# Design review: a minibinder for gamma-glutamylcyclotransferase

The target is gamma-glutamylcyclotransferase from Caldilineaceae.

Target sequence: MTDEGAVPLFVYGTLMAGEPAHPMFAAAVERSAPARLPGALLHDLGAYPAAVPGEGDVYGEIHWLAEPAFDAILARLDAYEGEEYRRVIRPIWPDGAAPVDAWVYLADPVAMAVYPIIADGRWPGVRRARSA

Starting binder: MKKERRKKVEEAKLELRRIFREAIKFLFAKFGDSPEFDKKLKEITEFRRYLFERVNKLLQDDKVDVDERIKEIFKELYEFLERIFEELEEQ

Nothing here has been tested at the bench: every structure and every effect on binding is a model's prediction.

## The arginine contacts around target A79 to E81

Variant 1 makes the edits R21L and R48T in the starting binder, and predicted affinity falls steeply. Binder R21, on helix 1, hydrogen-bonds to target T14 and Y80, lies against Y48 and Y80, and forms a salt bridge with E81. Binder R48, on helix 2, hydrogen-bonds to the backbone of target A79. The variant cannot be placed reliably on the target, so lost polar bonding is only a plausible cause, and neither edit can be singled out. The starting binder remains the incumbent.

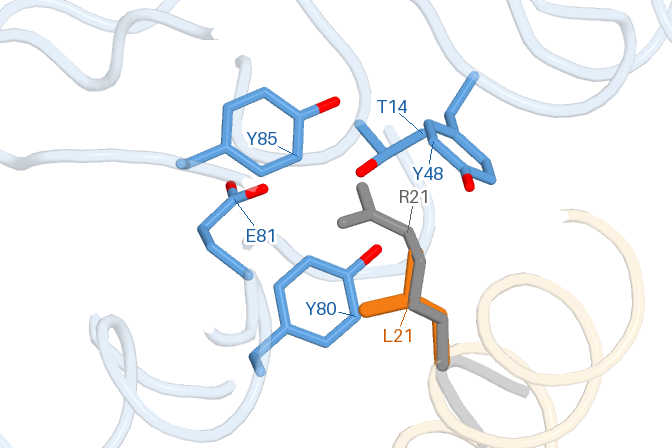
R21L, laid onto the earlier design's pose near target T14, Y48, Y80 and E81, with the old side chain gray, the new one orange and target residues blue. Throughout, dashed lines are the polar contacts of just the one model drawn; the text follows the consensus of the predictions, so the two can differ.

Edited by D33E and R48H, variant 2 is expected to bind far less strongly. In the binder's loop, E33 keeps the salt bridge that D33 makes with target R76. Binder H48 holds no lasting contact, presumably because histidine cannot reach the backbone of target A79. That makes R48H the likelier culprit, though the edits are not separated here. Both are dropped.

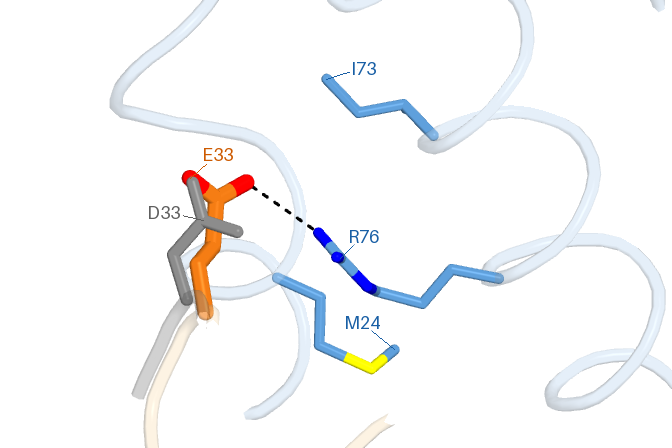
D33E with target M24, I73 and R76.

## Helix 1 along target Y48 and Y115

The binding prediction for variant 3, L14T, is a gain. Binder L14 rests against target L45 and Y115. Threonine keeps those contacts, adds contact and a backbone hydrogen bond with target Y48, and hydrogen-bonds to Y115. A small side chain with a hydroxyl seems to suit these tyrosines, which offer polar groups as well as ring surface. Nearby, binder E10 gains a backbone hydrogen bond with target Y115, while binder R17 loses its salt bridge to target E84. This variant becomes the incumbent.

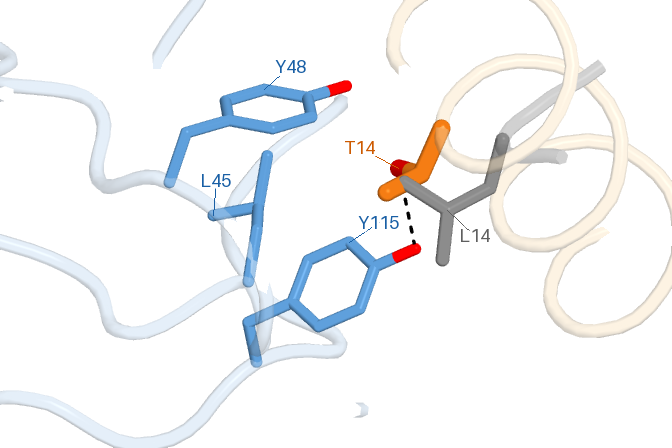
L14T with target L45, Y48 and Y115.

Under E10S and F28S, variant 4, modelled affinity drops sharply. Binder E10 lies against target A111 and V114 and has its backbone hydrogen bond with Y115; S10 sustains none of this. Binder F28 meets target M24 and R76, whereas S28 reaches only M24. Both serines give up contact surface, and either could account for the decline. The incumbent stands.

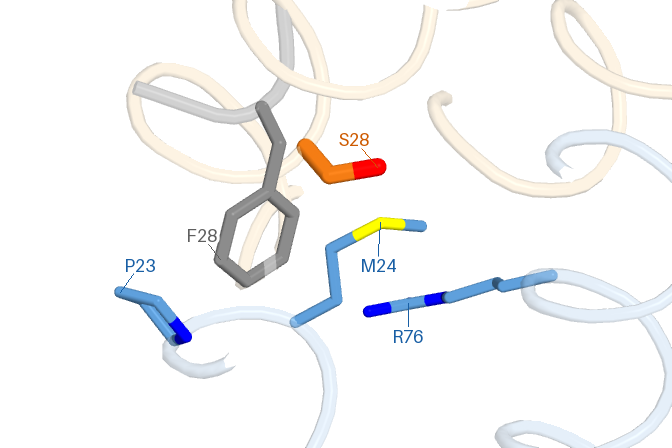
F28S with target P23, M24 and R76.

With R17N, variant 5 is predicted to bind more strongly. Binder R17 lies along target Y48 and Y85 and hydrogen-bonds to Y48 and the backbone of E83. N17 keeps the bond to target Y48 and bonds to the backbone of E81 instead, while binder R21 recovers its hydrogen bond to target T14. The shorter, neutral amide may leave R21 more room and less neighboring positive charge. The incumbent now carries L14T and R17N.

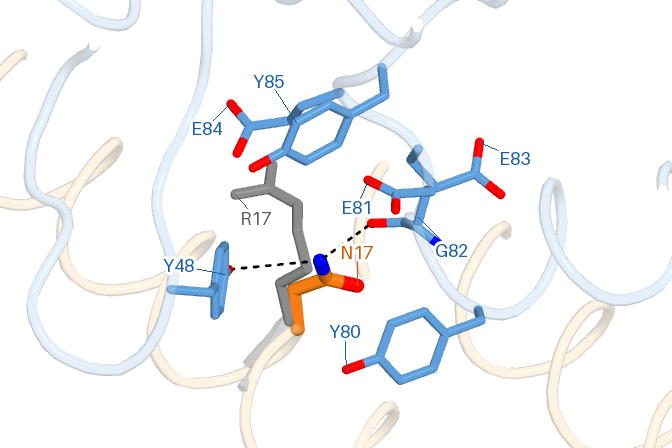
R17N with target Y48, E81, E83, E84 and Y85.

The computed result for variant 6, E10K with L41E, is a large loss. Binder E10 sits close to the like charge of target E84, so lysine might seem welcome there. Binder L41, however, rests on target A79, where a carboxylate could be costly to bury. No dependable bound structure emerges to show which edit does the damage, and neither is kept.

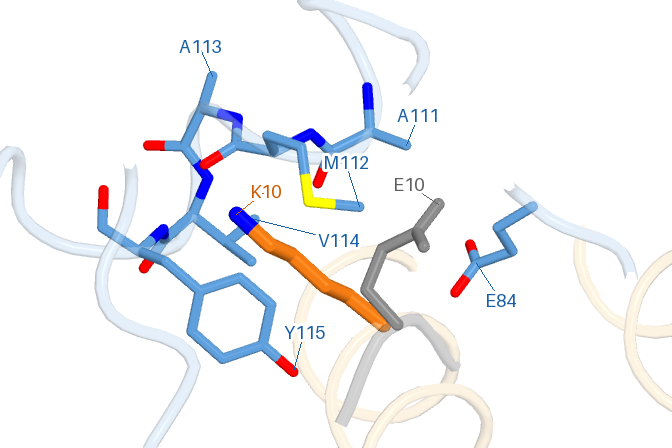
E10K, laid onto the earlier design's pose near target E84, A111, V114 and Y115.

## The surface around target P20, R76 and Y80

Under K25R and F37V, variant 7, predicted affinity goes down. Binder R25 covers target P20, A21 and Y80 just as K25 does. Binder F37 leans on target R76, and the smaller valine loses that contact. Farther away, binder E10 loses its hold on target A111 and Y115. The incumbent is unchanged.

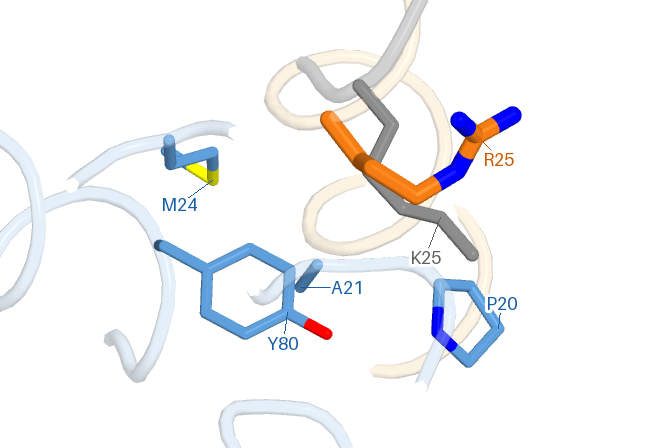
K25R with target P20, A21, M24 and Y80.

Given K25R alone, variant 8 is expected to bind about as strongly as the incumbent. Arginine keeps the contacts with target P20, A21 and Y80 and adds a hydrogen bond to Y80, to no evident benefit. This points to F37V as the source of the previous loss, and suggests that the ring against target R76 is useful. K25R is not carried forward.

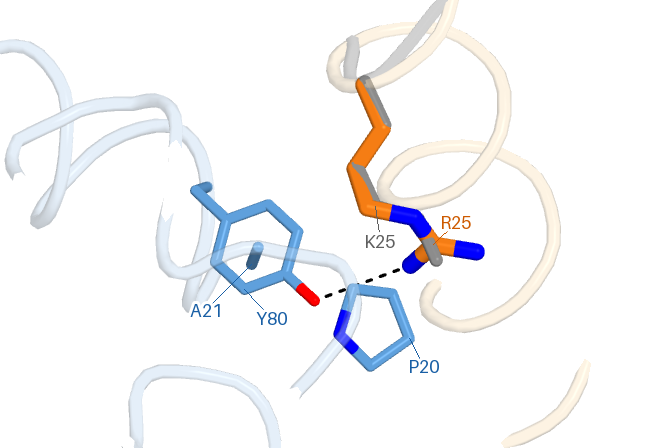
K25R with target P20, A21 and Y80.

The prediction for variant 9, D33W with R48L, is a heavy loss. In the incumbent, binder D33 pairs with target R76, and binder R48 bonds to the backbone of target A79 while lying against E83. Tryptophan cannot form that salt bridge, and leucine's side chain cannot donate a hydrogen bond. The variant's placement is too uncertain to confirm either explanation, and it is set aside.

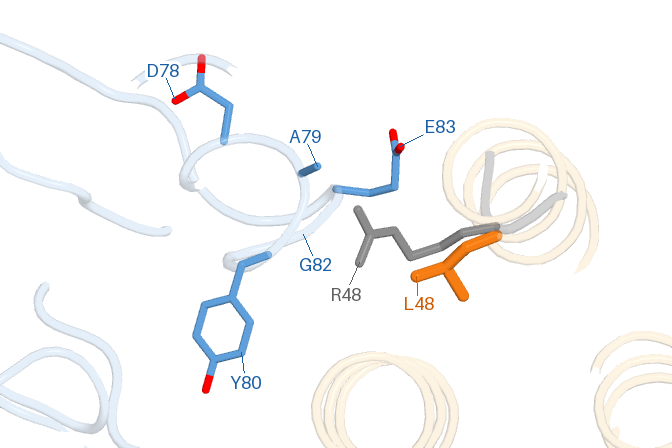
R48L, laid onto the earlier design's pose near target A79, Y80 and E83.

Under E10A and R21N, variant 10, computed affinity falls a long way. Binder A10 keeps the backbone hydrogen bond with target Y115 but leaves A111 and V114. Binder N21 retains only contact with target Y80, giving up the salt bridge to E81 and the hydrogen bonds to target T14 and the Y80 and E81 backbones. A short, uncharged side chain probably cannot sustain that network, although E10A may contribute. Both edits are discarded.

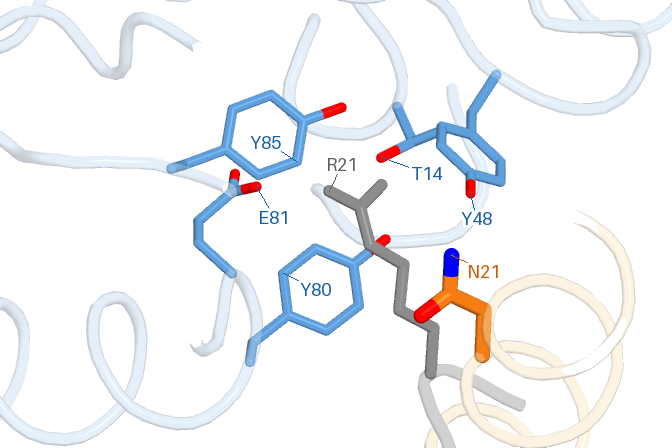
R21N with target T14, Y48, Y80 and E81.

With R48I as its only edit, variant 11 is predicted to bind far less strongly. Isoleucine still touches target E83, but the hydrogen bond to the backbone of A79 disappears, as does the salt bridge from binder K13 to target E84. This isolates binder position 48 as important. A need for a long hydrogen-bond donor would also fit the threonine, histidine and leucine variants. R48 stays.

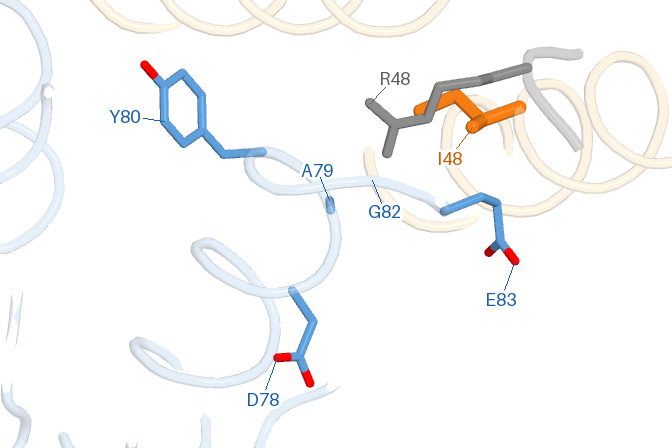
R48I with target A79, Y80 and E83.

## The flanks at target V114 and M24

The modelled outcome for variant 12, E11Y, is essentially no change. Binder E11 only grazes target Y115, while tyrosine settles against V114 and Y115. Binder K13 meanwhile loses its salt bridge to target E84. The changes may offset each other, or extra contact at this edge may be worth little. The edit is not adopted.

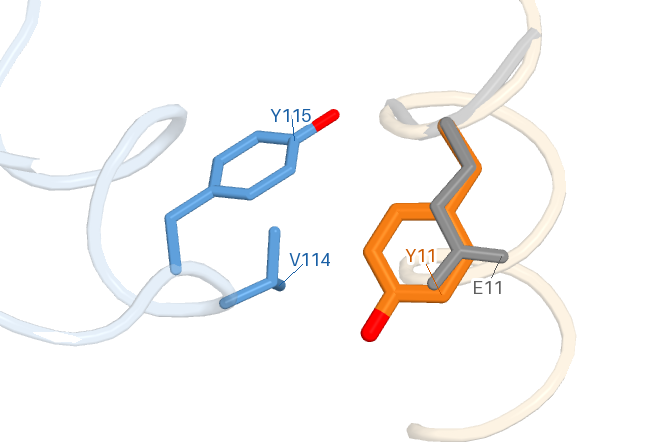
E11Y with target V114 and Y115.

Under K25S and F28M, variant 13, expected affinity declines. Binder S25 scarcely reaches target P20, A21 and Y80, which lysine covers. Binder M28 keeps phenylalanine's contacts with target P23, M24 and R76. Thinner contact at position 25 is the more visible change, but trading a rigid ring for a flexible chain could also carry a cost. The incumbent holds.

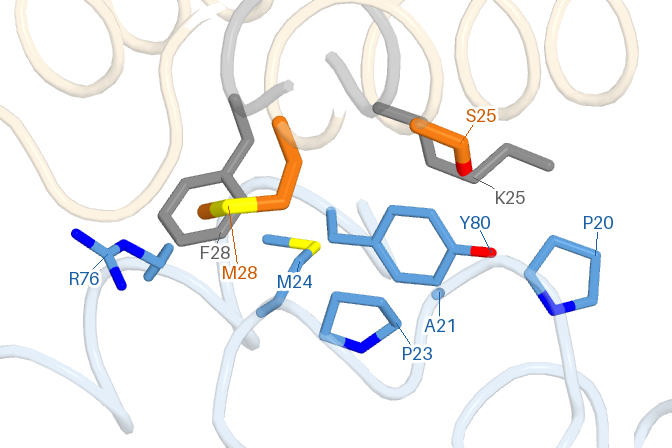
F28M and K25S with target P20, A21, P23, M24, R76 and Y80.

## Target Y80 and its acidic neighbors

Edited by E11I and R48K, variant 14 is predicted to bind less strongly. Binder position 11 remains marginal against target Y115. Binder K48 preserves the hydrogen bond to the backbone of target A79 but loses contact with E83. The loss is milder than with R48I, which fits lysine being a partial substitute for arginine, though the share due to E11I is unknown. Neither edit is kept.

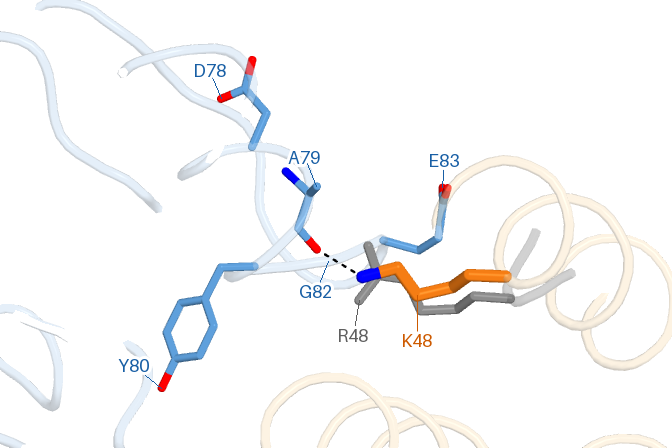
R48K with target A79, Y80 and E83.

The computed call for variant 15, E10A with R21K, is a loss. Binder A10 again keeps its backbone bond with target Y115. Binder K21 retains contact with target Y48, Y80 and E81, including the salt bridge, but lacks arginine's hydrogen bonds. Variant 10 shares E10A and fares far worse than the same incumbent, so length and charge at position 21 appear to recover part of what arginine provides. The incumbent stays.

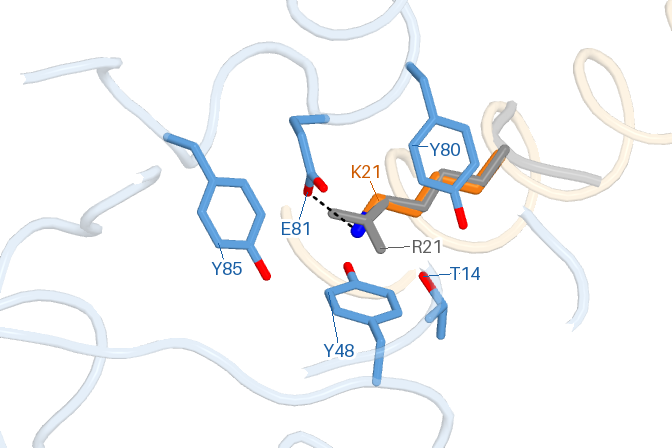
R21K with target T14, Y48, Y80 and E81.

Under K25V and F52N, variant 16, predicted affinity rises. Binder V25 covers target P20, A21 and Y80 as lysine does, and a compact, uncharged side chain may suit that largely nonpolar patch better. Binder F52 lies against target E83 and E84, while N52 makes no lasting contact, possibly leaving those carboxylates better hydrated. Binder R21 also gains a hydrogen bond to target Y80, and binder R48 gains one to its backbone. Neither edit is tested alone, so the gain belongs to the pair, and both join the incumbent.

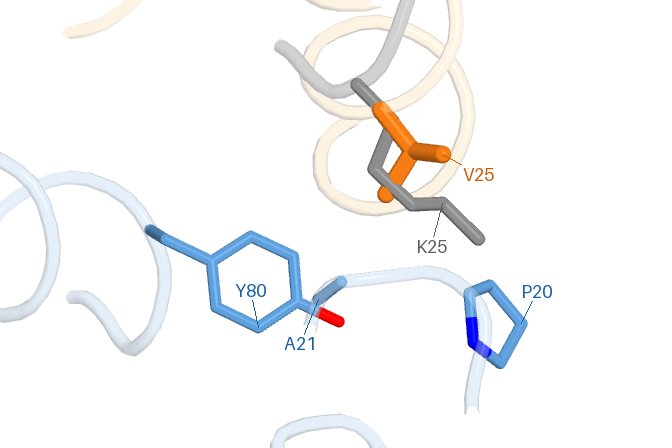
K25V with target P20, A21 and Y80.

## The periphery and target A47

With N56R, variant 17 is expected to bind about as strongly as the incumbent. Neither asparagine nor arginine at this position on binder helix 2 keeps any contact with the target, so the added charge apparently finds no partner. The edit is left out.

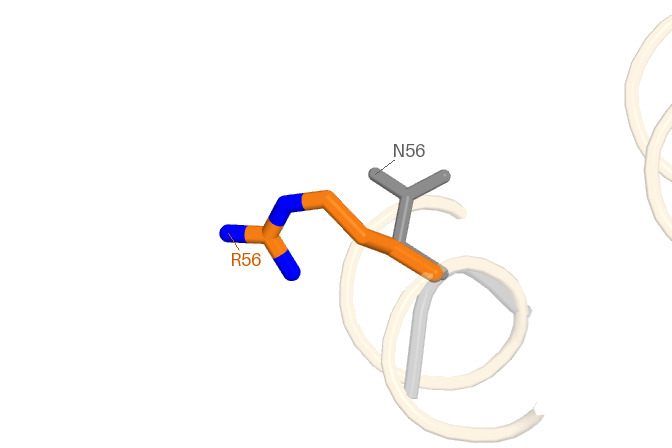
N56R, with no target residue close enough to be drawn.

The prediction for variant 18, K7Q with R18A, is no appreciable change. Binder K7 has no persistent contact, and Q7 merely brushes target V114. Binder R18 lies against target A47 and Y48, while A18 keeps only Y48. The long side chain at position 18 looks dispensable, unless K7Q masks a cost. The incumbent is retained.

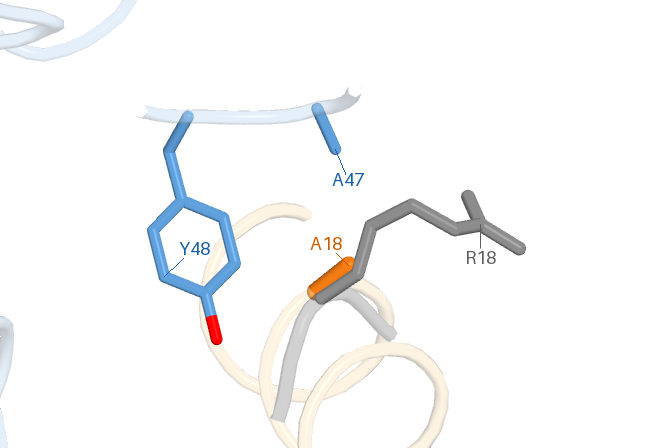
R18A with target A47 and Y48.

## The interface as a whole

The best design is variant 16, which carries L14T, R17N, K25V and F52N. It is predicted to bind far better than the starting binder, and its interface is modelled with confidence.

Final binder: MKKERRKKVEEAKTELNRIFREAIVFLFAKFGDSPEFDKKLKEITEFRRYLNERVNKLLQDDKVDVDERIKEIFKELYEFLERIFEELEEQ

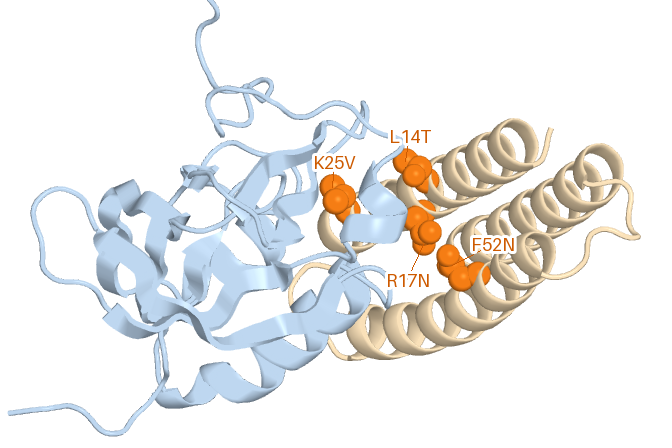
The whole final complex, with the target pale blue, the binder pale orange and the side chains that differ from the start as orange spheres.

The predictions favor arginine at binder positions 21 and 48. R21 ties together target T14, Y48, Y80 and E81, while R48 bonds to the backbones of target A79 and Y80. Every variant replacing either does worse, with lysine the least damaging. The evidence is firmest for R48, since R21 is only ever changed alongside another residue.

Along binder helix 1, the predictions favor compact side chains: threonine at 14 against target L45, Y48 and Y115, and asparagine at 17 beside target E84. Valine at binder position 25, over target P20, A21 and Y80, is favored in combination with asparagine in place of the ring at binder position 52. Around target R76, the preferred design keeps the acidic binder residues D33 and D38 and the nonpolar F37 and L41. Binder F28 covers target P23 and M24, and binder R49 pairs with target E83. Support for these is less direct, as D38 and R49 are never edited and the others change only in pairs.

The modelled results argue against short or nonpolar replacements for R21 and R48 and, more tentatively, against giving up the rings at 28 and 37, placing serine at 25 or putting a charge at 41. Edits at binder positions 7, 11, 18 and 56 bring no predicted gain, even where they add contact. What the predictions favor most is an intact pair of arginines around target Y80, with compact side chains fitting closely along helix 1.